# A helical minibinder against NADH-quinone oxidoreductase subunit C

An aspartate on a β-strand stood out at this site, a lone negative charge amid mostly hydrophobic and uncharged polar side chains. It belonged to the target, NADH-quinone oxidoreductase subunit C from Chloroflexota, which a 79-residue minibinder faced with its second and third helices. All structures and binding outcomes here were computed, not measured.

Target sequence: MHAKLAISEIVEQLKTSFSDHVDEVVEFRGDTTVVVKAEGLIDVLTQLRHGDGMKFNLLSDLSAIDYYPNEPRFHVIYTLFSIAYNQGLRIKALTGDDNPHLPTVTSIWPSADYAEREVFDLFGVVFDGHPDPRRILMPHDWTGHPLRKDYPLGYEEVQFSFNYERVQSQKPHPKE

Starting binder: SLVEAVARKLEAGDISDEVLEAILTGALLLKTAYGYDPKIVREFRRLVFKVVKLKYQGNIKAARKQLRKAGKYFRKHFQ

The predicted pose of the binder on its target:
């Protein structure tokens, strides 16, 4: 039986099946966000990807927010969509300032590859198990993560000025 | 190329779930891996999600028309 589950039913199943990993459910302007501990993230996402009545086969976006000085500092948002059921759900995973990391989701959605690299480049969140964690937006020798709120004012400009020639010659490219 | 692959899927007029998933997955990659302007990618995604909605409502004729609209937008903005 593969009848569509409503978002409210999905949320209740996640709370029941993963009670020790689901922290919070936020409803805002018709969007549902489920906050999940890093330790349960892969299990929750795998259930959403493959579960009967769920089938969230599309990772439509992956982004991060830096809530410095609040802890956990980094909130990573997985925007999921079920094309078969025409419905979306957001999953938020939290990681702190000290050694920010989450497991990679590339084994669930290979399309996460470059999105995770982008988050690493900009925020410094490490995705454990990522097949190619090299920086793509900044040079590999760039100091710091420019979308962090504690990134020094003017620091990017100084690095850019000193490294302009290297940046032009060493820009990483997403493919050959 | 990714742009050519997405363009061919849009031109084929196929609104199957698999093709729509491939198109929307391609949109994420166009932003994250290929550096296309996020505003352009967001508008393209919006047009394709309308196809998904129309199909889900059973309005197959409108869904196909909407896919052609998304295809026109794609050809204009993705080179």
């Amino acid at each position: 039986m593969h009848a569509k589950l409503a978002i409210s039913e999905i949320v209740e199943q996640l709370k029941t099946s993963f009670s020790d990993h689901v922290d919070e459910v936020v409803e805002f302007r018709g969007d549902t966000t489920v906050v999940v501990k890093a330790e349960g993230l892969i299990d929750v996402l795998t259930q959403l990807r493959h579960g009967d009545g769920m089938k969230f086969n599309l990772l439509s976006d992956l982004s991060a927010i830096d809530y410095y000085p609040n802890e956990p500092r980094f909130h990573v948002i997985y925007t999921l969509f079920s094309i078969a059921y025409n419905q979306g759900l957001r999953i938020k995973a939290l990681t702190g300032d000290d050694n920010p990391h989450l497991p990679t989701v590339t084994s669930i959605w290979p399309s996460a590859d470059y999105a995770e690299r982008e988050v690493f480049d900009l925020f410094g969140v490490v995705f454990d198990g990522h097949p190619d964690p090299r920086r793509i937006l900044m040079p590999h020798d760039w100091t710091g993560h420019p979308l962090r709120k504690d990134y020094p004012l003017g620091y990017e400009e100084v690095q850019f000025s000193f490294n302009y020639e290297r940046v032009q010659s060493q820009k990483p490219h997403p493919k050959e | 190329s990714l742009v050519e692959a997405v363009a061919r899927k849009l031109e084929a007029g196929d609104i199957s779930d698999e093709v729509l998933e491939a198109i929307l997955t391609g949109a994420l990659l166009l932003k994250t891996a290929y550096g296309y302007d996020p505003k352009i990618v967001r508008e393209f995604r919006r047009l394709v999600f309308k196809v998904v909605k129309l199909k889900y409502q059973g309005n197959i004729k409108a869904a196909r028309k909407q896919l052609r609209k998304a295809g026109k937008y794609f050809r204009k903005h993705f080179q």

## The face between the target's Asn57 and Tyr114

The first variant was Leu28Met + Lys31Glu + Ala33Glu, all in the binder's second helix. Leu28 had rested on the target's Ser111 and Ala33 on its Tyr114, while Lys31 formed a salt bridge with that aspartate, Asp61. The combination was expected to weaken binding severely, and no reliable complex emerged. Facing Asp61 with another negative charge was a plausible cause, though the mutations were not separated.

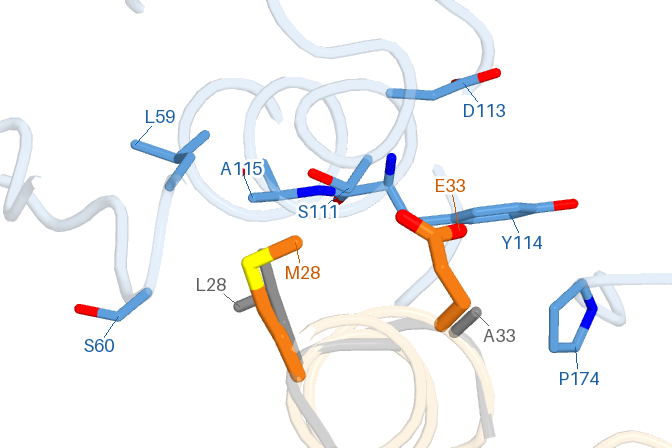
Leu28Met and Ala33Glu laid onto the earlier pose near the target's Ser111 and Tyr114, with old side chains gray, new ones orange and target residues blue. Throughout, dashed lines are the polar contacts of just the one model drawn; the text counts only contacts that most of the models share.

Arg45Thr + Val52Ala + Lys53Glu altered the third helix. Arg45 had hydrogen-bonded to the backbone of the target's Ser60, Val52 lay against its Phe81, Ile83 and Asn86, and Lys53 grazed Asn86. The main finding was a much weaker predicted interaction. The binder had no dependable placement, perhaps because the shorter side chains gave up both polar and hydrophobic contact.

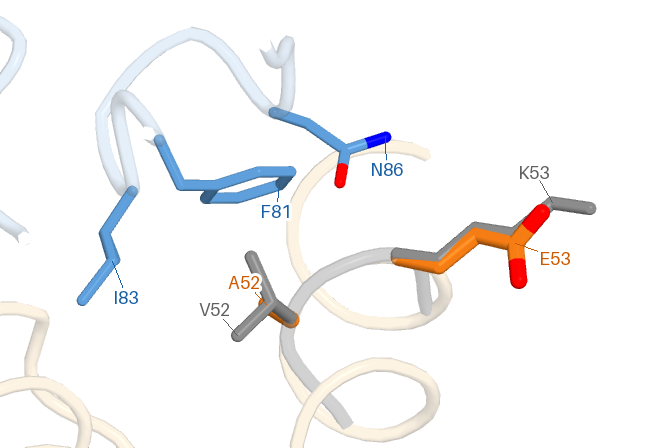
Val52Ala and Lys53Glu laid onto the earlier pose beside the target's Phe81, Ile83 and Asn86.

Leu28Phe enlarged the side chain that had met the target's Ser111. Its consequence for predicted complex formation was a gain, and it became the working design. The pose shifted, and the ring spread across the target's Leu59, Ser60, Asp61, Ser111 and Ala115, although the binder's Thr32 left Tyr114 and Ala115. Fuller coverage of this pocket probably helped.

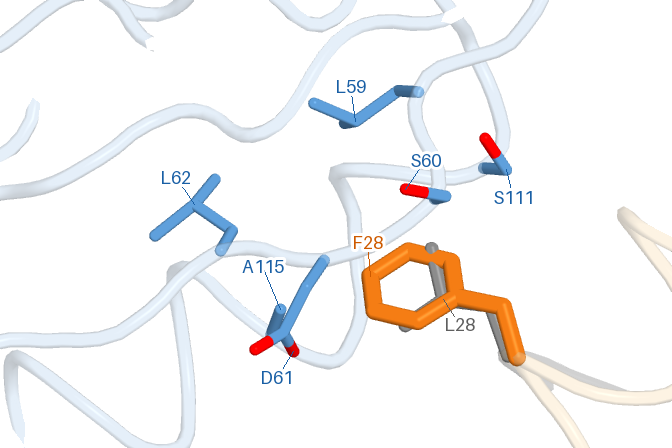
Leu28Phe among the target's Leu59, Ser60, Asp61, Ser111 and Ala115.

Ala33Val added bulk where the binder touched the target's Tyr114. Upon this mutation, the modeled complex formed far less readily. Valine still reached Tyr114, but the binder moved, its Leu20 losing the target's Ile83 and its Phe28 losing Leu59. There was apparently little room for a branched side chain.

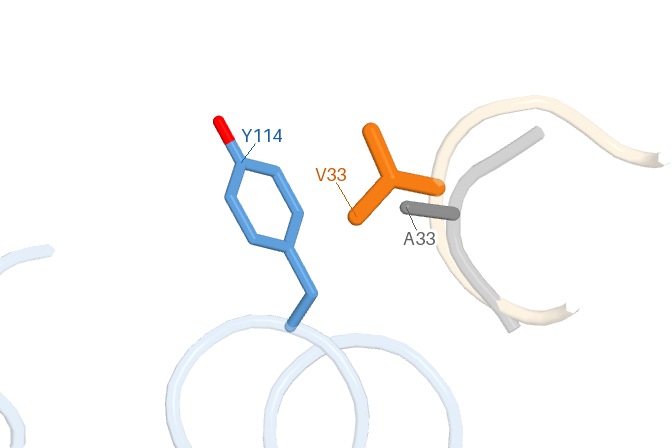
Ala33Val next to the target's Tyr114.

Ala12Gly + Arg45Gln paired a first-helix position lacking steady contact with the arginine that bonded to and leaned on the target's Ser60. Modeling suggested that the binder gained affinity, and both mutations were kept. Gln45 retained only the backbone hydrogen bond. In the shifted pose, Thr32 regained the target's Tyr114 and Ala115, while Leu20 left Ile83. A smaller, neutral donor may have let the helices settle better, but glycine could also have contributed.

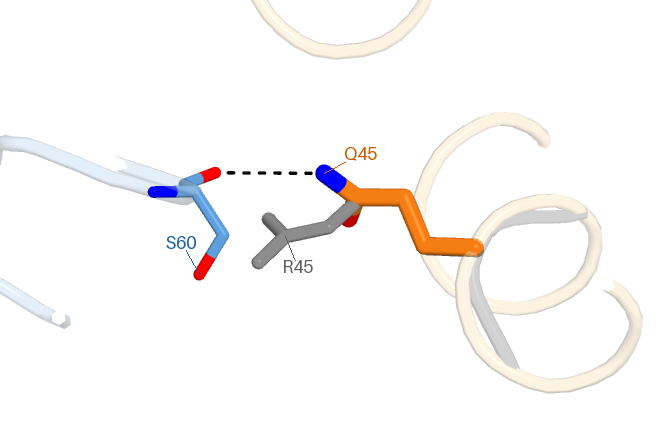
Arg45Gln at the target's Ser60, with the old binder laid onto the new pose.

Lys31Phe + Ala33Pro replaced the partners of the target's Asp61 and Tyr114. This variant's predicted grip was far looser than the working design's, and no credible pose was found. Phenylalanine cannot form a salt bridge and proline tends to disrupt helices, so either could have been responsible.

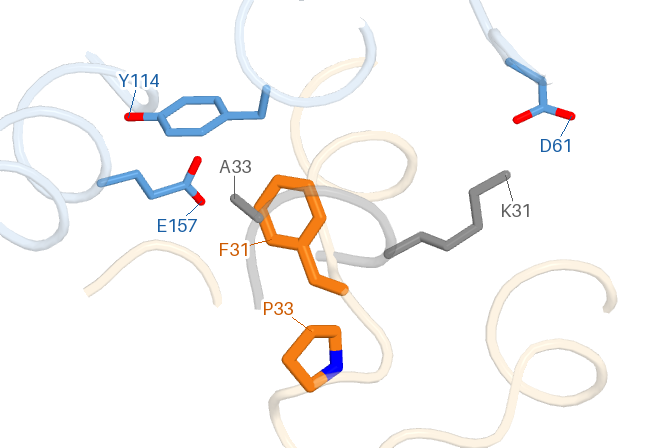
Lys31Phe and Ala33Pro laid onto the earlier pose near the target's Asp61, Tyr114 and Glu157.

Glu21His changed a second-helix residue that had hydrogen-bonded to the target's Asn57 and lain against both Asn57 and Ile83. It was expected to weaken binding greatly. The complex could not be modeled with confidence, possibly because a rigid polar ring fitted poorly where a flexible chain had been.

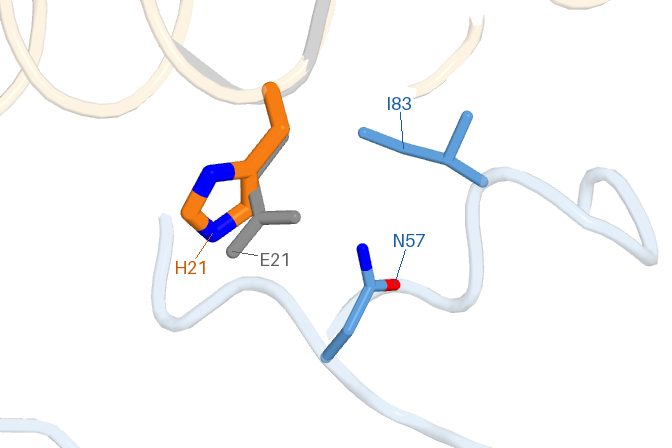
Glu21His laid onto the earlier pose beside the target's Asn57 and Ile83.

## The binder's termini

Gln79His changed the binder's last residue, which had no steady contact. The point to note was that it left the predicted interaction essentially alone, and it was not adopted here. Histidine brushed the target's Lys175 and Glu176, and the binder's Tyr34 picked up Pro174, contacts that seemed too peripheral to matter.

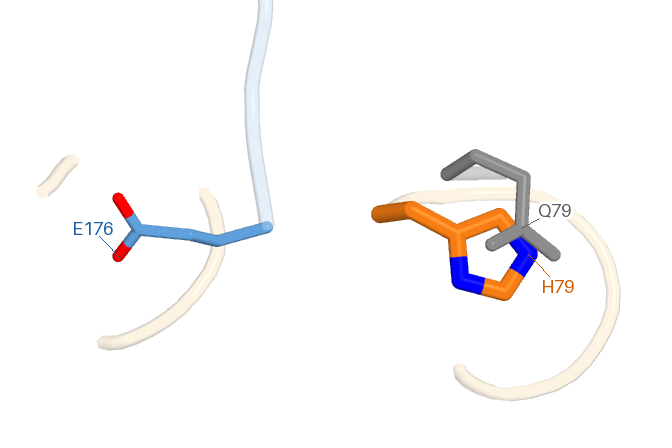
Gln79His near the target's Glu176.

Leu2Ser + Lys9Arg altered first-helix residues with no lasting hold on the target. The computed effect on complex formation was negligible, and the working design stood. Neither replacement made steady contact, consistent with this helix lying outside the interface.

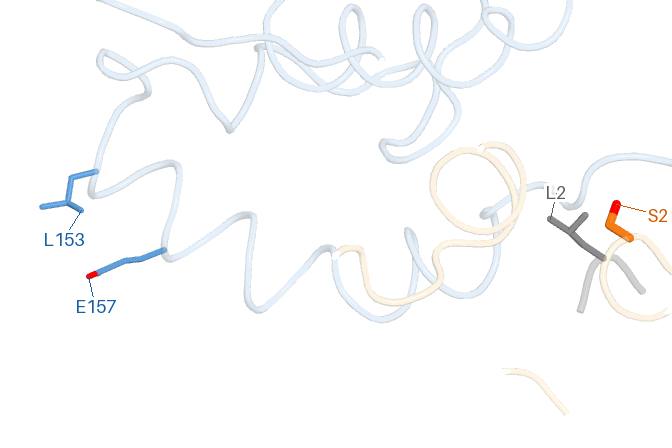
Leu2Ser with the target's Leu153 and Glu157.

## The pocket at the target's Ser111 and the patch around its Leu58

Leu2Lys + Ala5Arg + Phe28Tyr added positive charges at noncontacting positions and a hydroxyl to the ring in the Ser111 pocket. With these mutations, the predicted complex formed much less readily. Tyr28 hydrogen-bonded to the backbone of the target's Leu62 but lost Leu59 and Ser111, and the shifted binder lost the bond from Gln45 to the target's Ser60. The hydroxyl may have drawn the ring out of position, although the new charges were not ruled out.

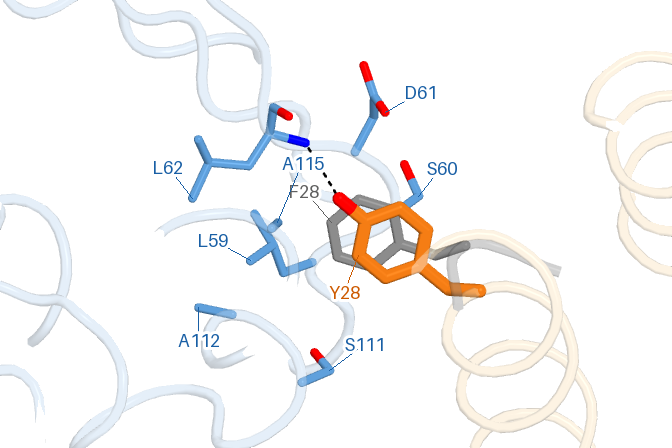
Phe28Tyr among the target's Leu59, Ser60, Asp61, Leu62, Ser111 and Ala115.

Phe28Leu + His77Asn + Gln79His returned leucine to that pocket and changed C-terminal residues that had no steady contact. Modeling suggested that the binder roughly retained its affinity, so the working design stayed. Leu28 reached only the target's Leu59 and Ser111, and the binder's Leu29 slipped off Ser111 as the pose moved. Phenylalanine's earlier advantage thus seemed to depend on the surrounding sequence.

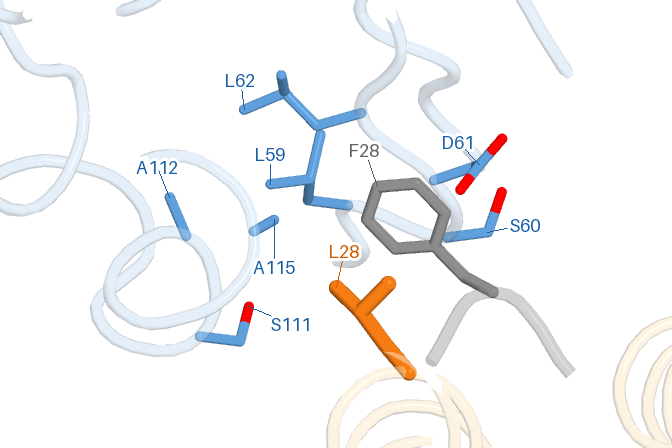
Phe28Leu in the pocket lined by the target's Leu59, Ser60, Ser111 and Ala115.

Glu21Leu + Arg64Lys + Gln79His replaced the glutamate on the target's Asn57 and Ile83, along with two residues lacking steady contact. The variant's predicted grip was tighter, and all three mutations were carried forward. Leu21 gave up the hydrogen bond but lay against the target's Asn57, Leu58 and Ile83, while Tyr34 gained Pro174. Leucine was the likeliest contributor, since it suited this hydrophobic patch and Gln79His alone had made no difference, but Arg64Lys was never tested separately.

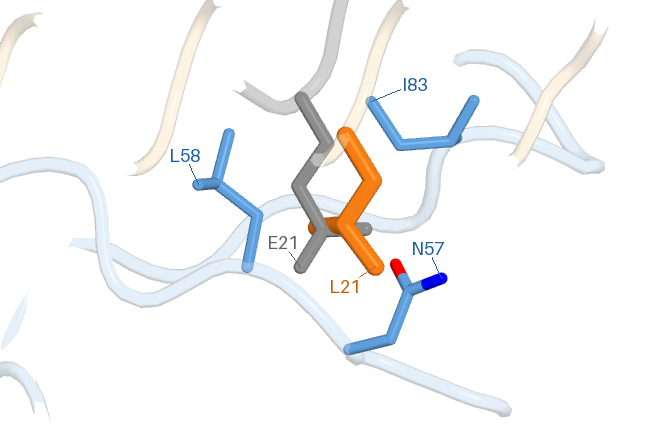
Glu21Leu beside the target's Asn57, Leu58 and Ile83.

Leu21Ser put a small polar residue on the same patch. It was expected to weaken binding sharply. Serine restored a hydrogen bond to the target's Asn57 but lost the packing, including that on Leu58 and Ile83. Covering the patch appeared to matter more than bonding to the asparagine.

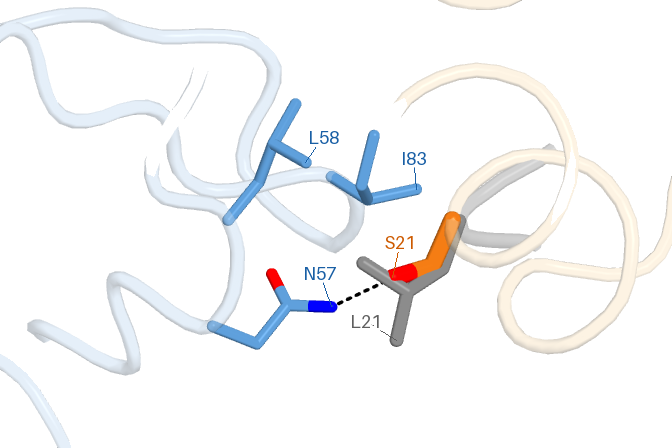
Leu21Ser beside the target's Asn57, Leu58 and Ile83.

Leu24Asp changed the residue one helical turn along, which had rested on the target's Leu58. What stood out was a far weaker predicted interaction. No trustworthy pose remained, probably because burying a carboxylate against leucine costs hydration without supplying a partner.

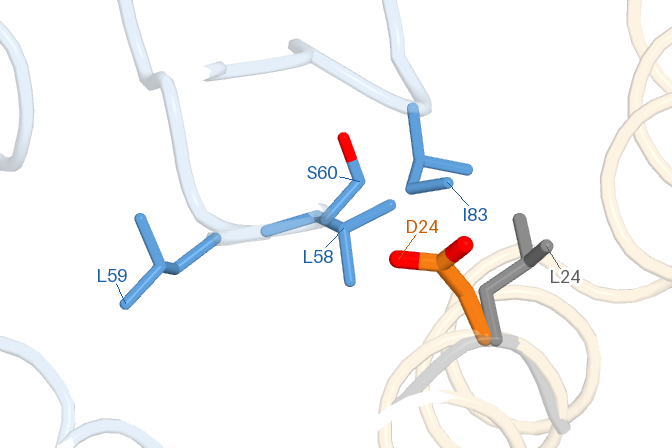
Leu24Asp laid onto the earlier pose near the target's Leu58, Leu59, Ser60 and Ile83.

## The rims of the interface

In Tyr36Val + Gln45Val + Tyr56Asp, Tyr36 was a loop residue without steady contact, Gln45 had bonded to the target's Ser60, and Tyr56 had covered its Tyr85 and Asn86. The result for predicted complex formation was a heavy loss, with no convincing binding mode. Removing the hydrogen-bond donor, the aromatic packing or both could have explained it.

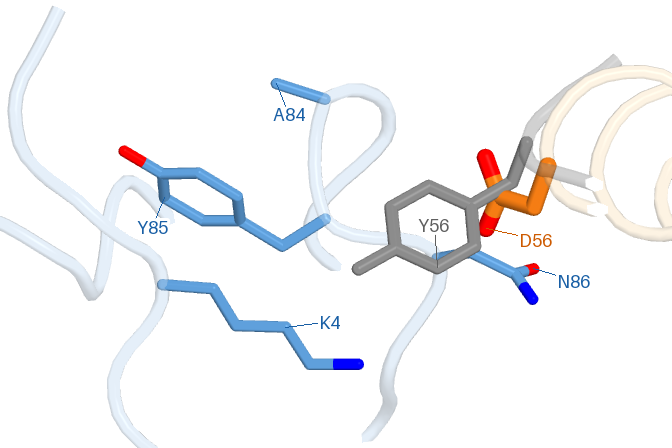
Tyr56Asp laid onto the earlier pose near the target's Lys4, Ala84, Tyr85 and Asn86.

Phe28Val + Tyr34Phe shrank the residue in the Ser111 pocket and removed the hydroxyl from a ring lying on the target's His173 and Pro174. Upon these mutations, the modeled complex formed less readily. Val28 touched only the target's Ser60, and Phe34 merely skimmed its Pro172. Leu29 also left the target's Ser111, and Gln45 lost its bond to Ser60. Valine was probably too short for the pocket, though the loss may have been shared.

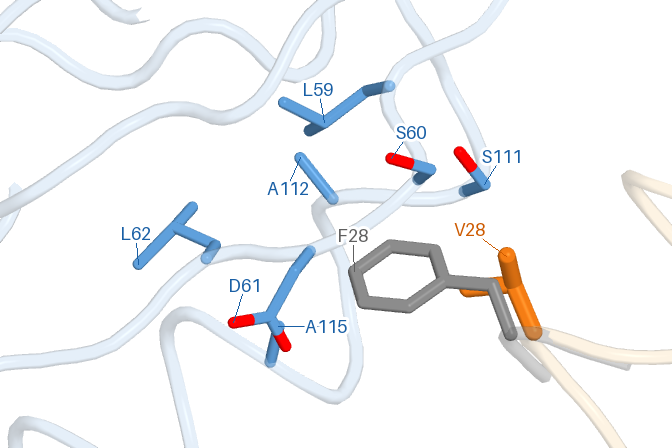
Phe28Val near the target's Leu59, Ser60, Asp61, Ser111 and Ala115.

## The interface as a whole

The best design carried Ala12Gly + Glu21Leu + Leu28Phe + Arg45Gln + Arg64Lys + Gln79His. It had a confidently modeled interface and was predicted to bind far better than the starting binder.

Final binder: SLVEAVARKLEGGDISDEVLLAILTGAFLLKTAYGYDPKIVREFQRLVFKVVKLKYQGNIKAAKKQLRKAGKYFRKHFH

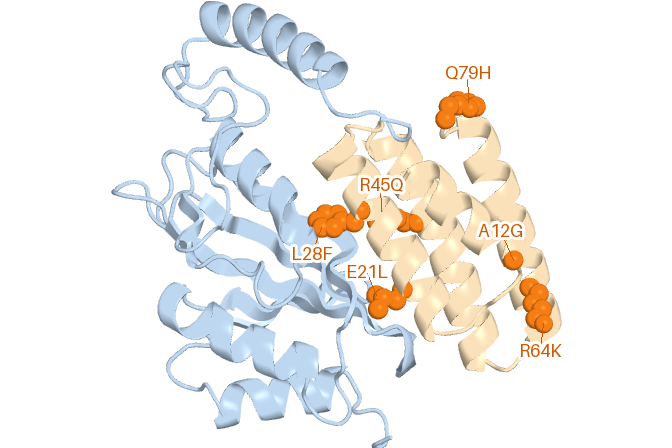
The final complex, with the target pale blue, the binder pale orange and side chains that differ from the start as orange spheres.

The predictions favored hydrophobic cover over the target's Leu58, Phe81 and Ile83. The binder's Leu21 and Leu24 supplied it alongside Phe49 and Val52, though Phe49 was never varied and Val52 only in combination. Position 28 suited a sizeable nonpolar residue, phenylalanine or in one background leucine, while position 33 favored alanine against the target's Tyr114.

Around that core, the favored designs kept Lys31 opposite the target's Asp61, Gln45 bonded to its Ser60 backbone, and Tyr34 and Tyr56 on the rims, although no variant isolated these roles. The predictions argued most directly against serine or histidine at binder position 21, aspartate at 24 and valine at 33. Tyrosine or valine at 28 and the loss of lysine at 31 were also disfavored, on the weaker evidence of combined mutations.